Target, UPF0758 protein VS_0182 (MPN domain) from Vibrio atlanticus: ALTSPSHTKLYLSSILRDRQREAFYILFLDNQNRVIKDEVMFEGTIDAASVYPREVVKRALHHNAAALILAHNHPSGVAEPSQADRRITRRLTDALALVDIRILDHFVVGDGEVISFAERGWI

Starting nanobody, numbered sequentially along the chain: EVQLVESGGGLVQPGGSLTLSCAASGFTVSSYTMAWYRQAPGKKRELVAYILSSGSTNYMKSVKGRFTISRDNAKNSVYLQMNSLRAEDTAVYYCAAFDPALRGGYWGQGTLVTVSS

All structures and outcomes here come from computational prediction, and none is measured.

## P100V

P100V, in CDR3, is predicted to leave the interaction with the target essentially unchanged. Valine keeps proline's packing against target T8, L27 and V35 and adds I69, but loses the backbone hydrogen bond to T8. Gain and loss may cancel, and the starting nanobody remains the working design.

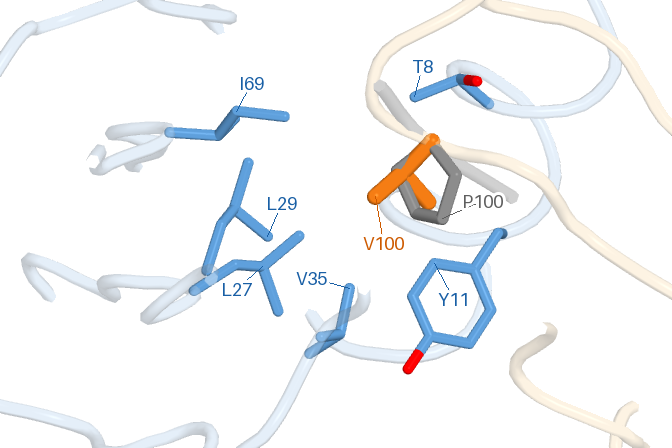
P100V beside target T8, L27, V35 and I69, with the old side chain gray, the new one orange and target residues blue. Only one of the repeated predictions is pictured each time, with dashes for its possible hydrogen bonds; the discussion ignores those that don't recur across predictions.

## G105S

After G105S in CDR3, the binder is expected to hold the target far more loosely than the working design does. Glycine's backbone hydrogen-bonds to target T3, whereas the serine variant cannot be placed reliably. There may be little room for a side chain, and glycine stays.

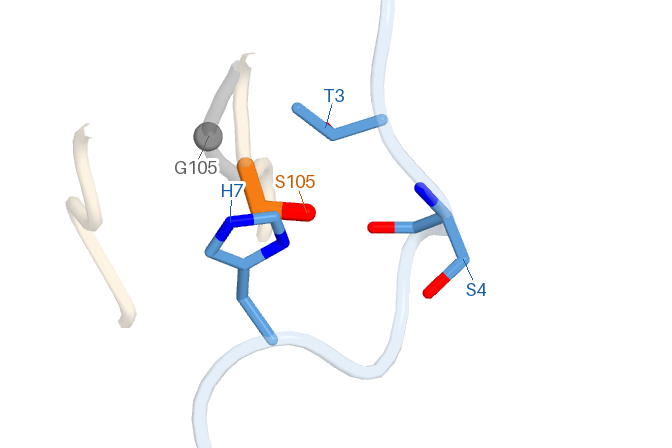
G105S overlaid on the earlier design's pose, near target T3, S4 and H7.

## G104S

With G104S in CDR3, predicted affinity decreases. Glycine grazes target T3 and H7, and serine grazes H7 and T8. Farther away, binder S53 loses its backbone hydrogen bond to target V35, so the cost may be indirect. The mutation is dropped.

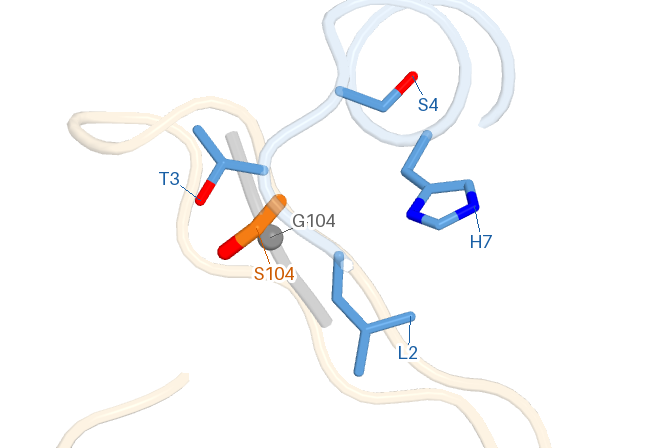
G104S with target L2, T3, S4 and H7.

## T33I

With T33I in CDR1, computed binding comes out far stronger. Threonine only brushes target Y11 and V35, while isoleucine packs against both, plausibly because a larger, nonpolar side chain suits this hydrophobic patch. CDR3 also adjusts: binder L102 gains target Y11 and L12, and binder P100 trades target L27 and V35 for N33. This variant becomes the working design.

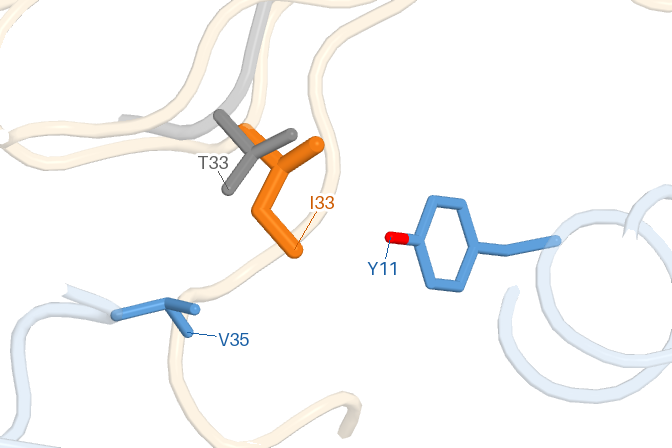
T33I with target Y11 and V35.

## L102M

L102M, in CDR3, has little effect on the modelled strength of the interaction. Leucine lies against target Y11, L12, L27, I69 and F107, and methionine retains Y11, L12 and F107. Either hydrophobic side chain seems adequate, and leucine stays.

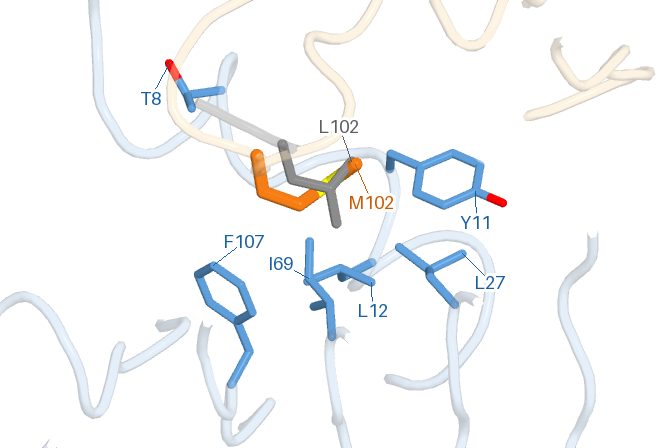
L102M among target Y11, L12, L27, I69 and F107.

## G105L

After G105L, the binder's predicted hold is far looser. In the working design this glycine just skims target L2. Leucine packs against target H7 and makes a backbone hydrogen bond to it, but binder L102 loses target Y11 and L12, and binder Y106 loses target L2. Since serine also fares badly, the loop may need glycine's small size or flexibility, and it is retained.

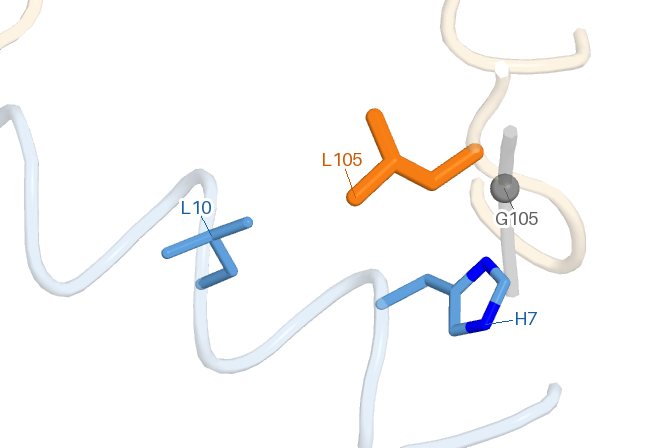
G105L with target H7 and L10.

## Y106F

With Y106F in CDR3, affinity is expected to stay put. Both rings rest against target L2, which suggests that the hydroxyl contributes little. The working design keeps tyrosine.

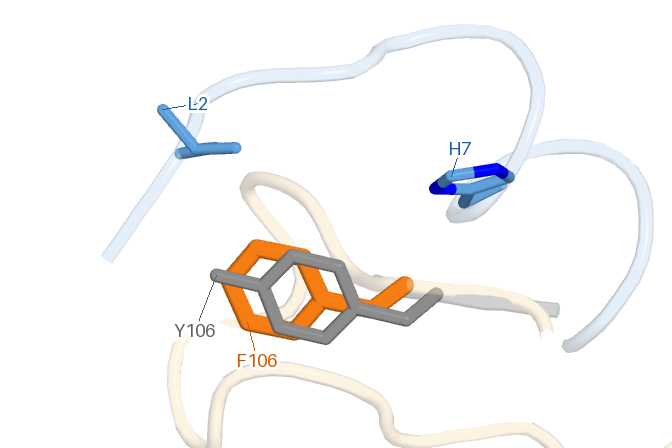
Y106F with target L2 and H7.

## S53D

With S53D in CDR2, modelled binding comes out far weaker. Serine packs against target R34, and its backbone hydrogen-bonds to that of target V35. Aspartate might seem a natural partner for the arginine, but the variant has no dependable pose, so contacts cannot explain the loss. It is set aside.

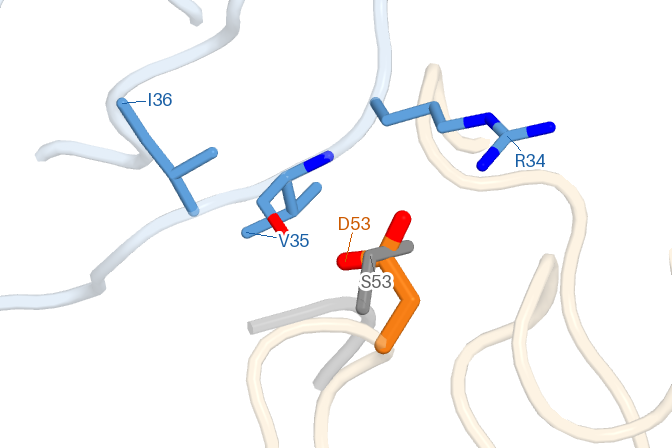
S53D with target R34, V35 and I36.

## S53R

S53R is predicted to weaken the interaction greatly. Arginine forms a salt bridge with target D30, but brings a like charge close to target R34 and gives up the backbone bond to V35. Neighboring binder S54 also stops packing against target I36. The salt bridge apparently cannot repay these costs, and serine stays.

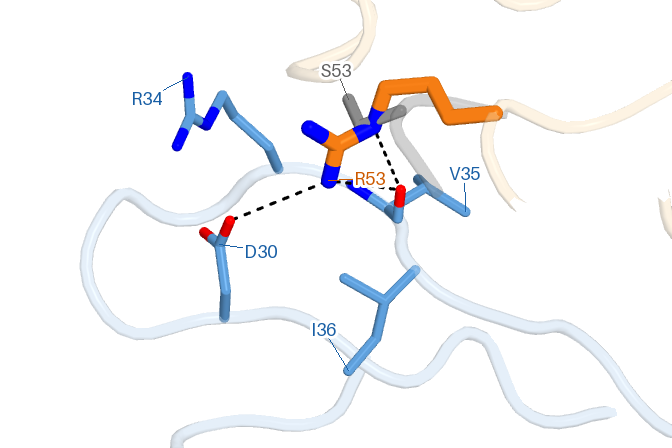
S53R with target D30, R34, V35 and I36.

## R103K

After R103K in CDR3, the binder is expected to hold on about as tightly as before. Arginine forms a salt bridge with target D105 in the starting nanobody, but only brushes target T8 in the working design. Lysine is similarly peripheral, near target P5 and T8, so there seems little to gain or lose. Arginine is kept.

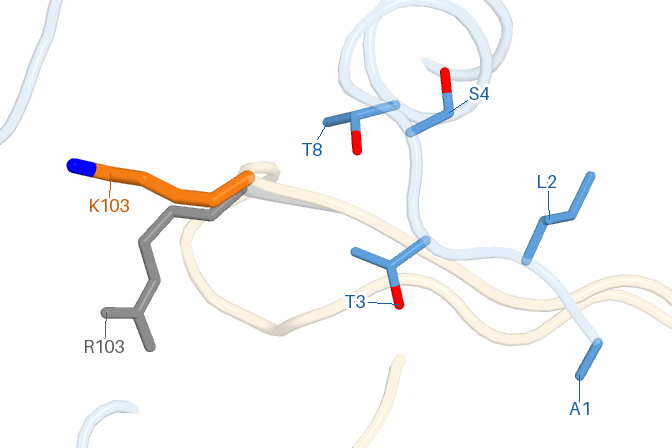
R103K with target L2, T3, S4 and T8.

## S53V

With S53V, predicted affinity falls sharply. Valine hardly reaches target V35, losing both the backbone bond and the packing against R34, while binder Y37 loses its hydrogen bond to target S14. Acidic, basic and nonpolar replacements all do badly, which suggests that serine's small size lets the two backbones meet. The mutation is discarded.

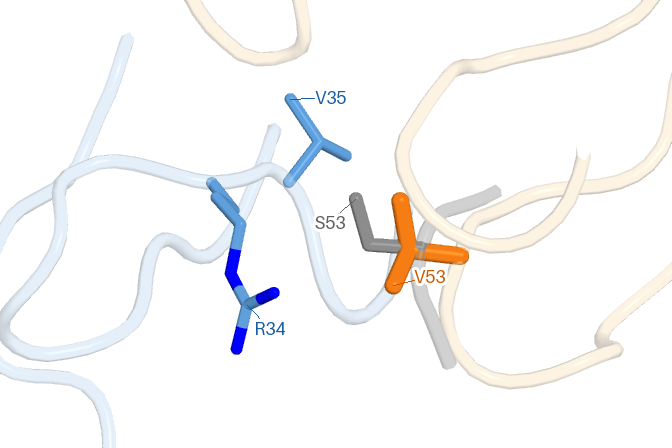
S53V with target R34 and V35.

## P100L

With P100L, computed binding is about equal to that of the working design. Proline here lies against target N33 and R34, whereas leucine reaches target T8, Y11 and L27. Binder L102 meanwhile loses target Y11, L12 and L27, so one leucine may simply stand in for the other. Proline remains.

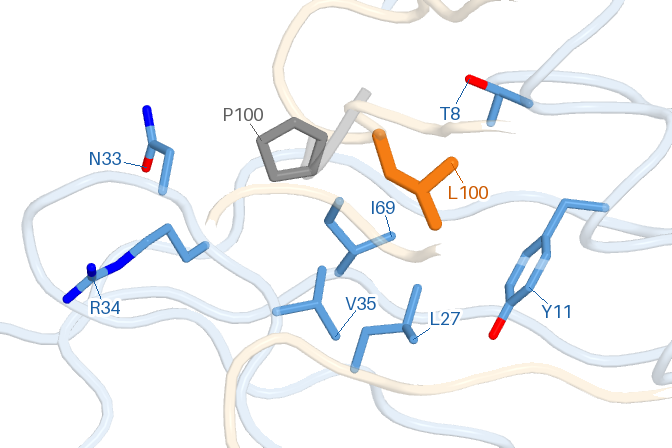
P100L with target T8, Y11, L27, N33 and R34.

## Y50K

Y50K, in CDR2, greatly weakens the predicted interaction. Tyrosine packs against target I15 and D38 and hydrogen-bonds to D38. Lysine makes a salt bridge with D38 and hydrogen bonds to target Y11 and Y25, but the binder shifts and its S53 loses the backbone bond to target V35. Even with another new salt bridge, from binder K44 to target D111, polar contacts seem unable to replace the ring's fit. Tyrosine stays.

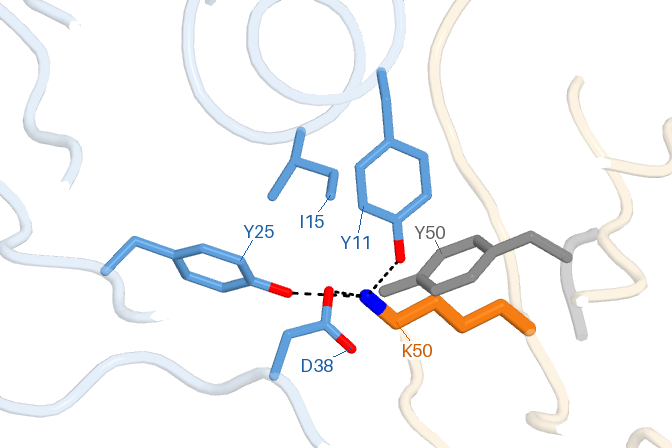
Y50K with target Y11, I15, Y25 and D38.

## Y50L

After Y50L, the modelled hold on the target is far looser. Leucine packs against target Y11, but loses I15 and has no hydroxyl to offer D38. The backbone bond between binder S53 and target V35 disappears again. Hydrophobicity alone appears insufficient, and the variant is dropped.

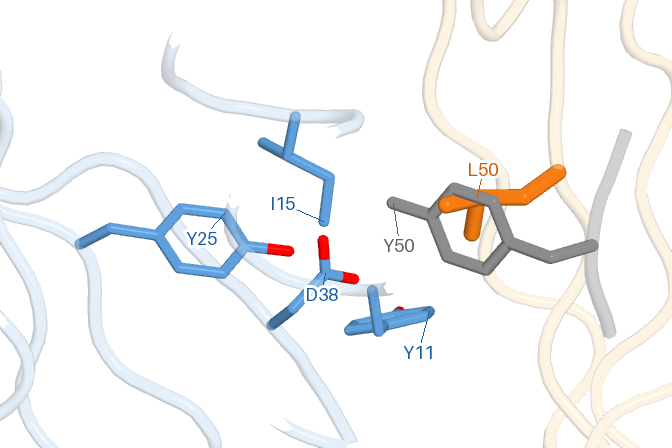
Y50L with target Y11, I15, Y25 and D38.

## Y32I

With Y32I in CDR1, affinity is predicted to stay about level. Neither side chain makes lasting contact with the target, which probably explains the tolerance. Some contacts rearrange, with binder P100 moving from target N33 to L27 and V35, but the mutation is not carried forward.

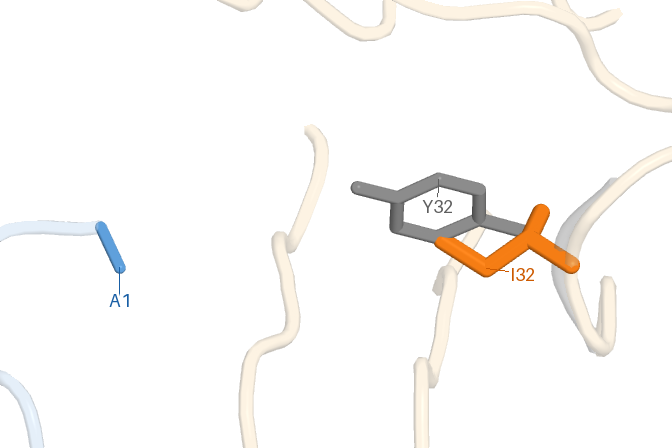
Y32I with target A1.

## L52E

With L52E in CDR2, computed binding comes out far weaker. Leucine lies across target V35, K37 and D38, while the glutamate variant finds no convincing placement. Losing nonpolar packing and putting a negative charge near D38 are both plausible causes. Leucine is retained.

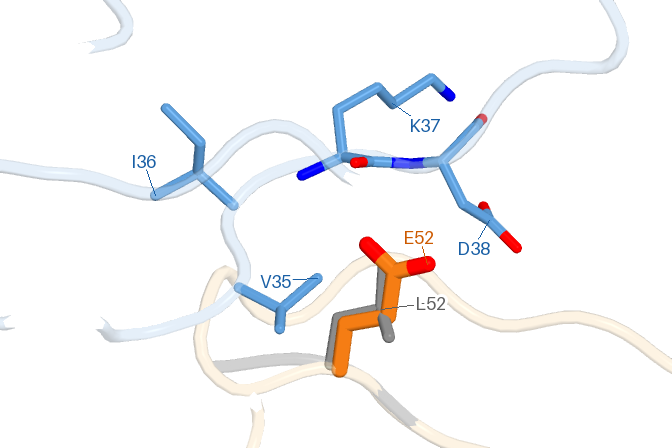
L52E overlaid on the earlier design's pose, near target V35, I36, K37 and D38.

## G104I

G104I is predicted to strengthen the interaction. Glycine grazes target T8 and isoleucine only grazes H7, so direct contacts do not explain the gain. Elsewhere, binder L47, L52 and P100 gain packing against target I15, I36 and T8, respectively, while binder L102 loses target Y11 and L12. Isoleucine may settle the loop in a way that serine does not. It joins T33I in the working design.

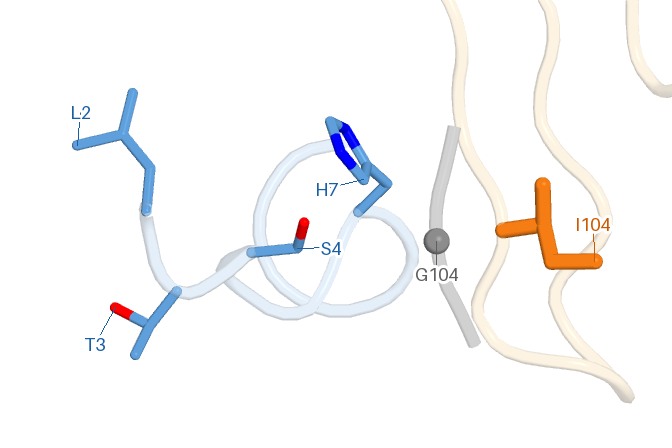
G104I with target L2, T3, S4 and H7.

## Y50L on T33I+G104I

After Y50L in this background, the binder is again expected to hold on far more loosely. Tyrosine packs against target Y11, I15 and D38 and hydrogen-bonds to D38, whereas the leucine variant cannot be positioned with confidence. This supports a need for tyrosine's shape and chemistry, and the working design is unchanged.

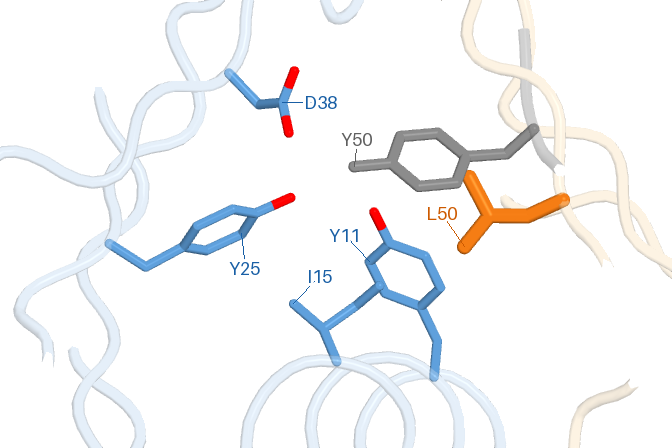
Y50L in the T33I+G104I background, with target Y11, I15, Y25 and D38.

## What the predictions favor

The best design overall is T33I+G104I, with a confidently modelled interface and far stronger predicted binding than the starting nanobody.

Final sequence: EVQLVESGGGLVQPGGSLTLSCAASGFTVSSYIMAWYRQAPGKKRELVAYILSSGSTNYMKSVKGRFTISRDNAKNSVYLQMNSLRAEDTAVYYCAAFDPALRIGYWGQGTLVTVSS

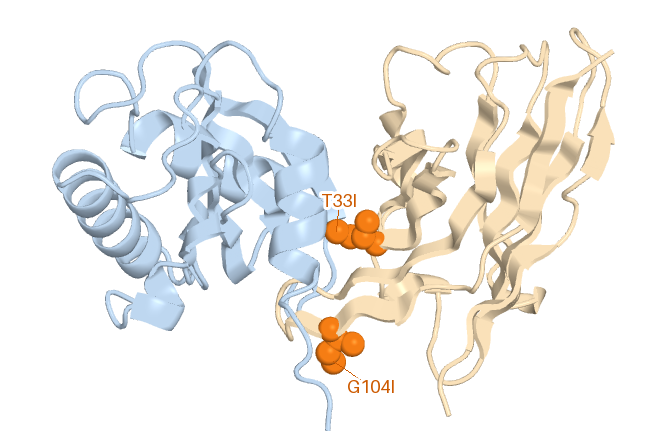
The final complex, with the target pale blue, the binder pale orange and the T33I and G104I side chains as orange spheres.

The predictions favor nonpolar cover for target Y11 and V35, supplied by isoleucine at binder position 33, together with an intact CDR2. There, binder Y50 offers a ring to target Y11 and I15 and a hydrogen bond to D38. Binder L52 gives nonpolar packing along target V35 to D38, and the small binder S53 pairs backbones with target V35. Binder Y37, S54 and N58 add hydrogen bonds to target S14, I36 and D38, respectively, though no variant tests them.

In CDR3, the predictions favor isoleucine at 104 and glycine at 105. Binder positions 32, 100, 102, 103 and 106 tolerate the replacements tried, without benefit. The changes to avoid are lysine or leucine at 50, a negative charge at 52, larger side chains at 53 or 105, and serine at 104. A new salt bridge appears to be a poor trade when it costs existing packing and the backbone bond to target V35.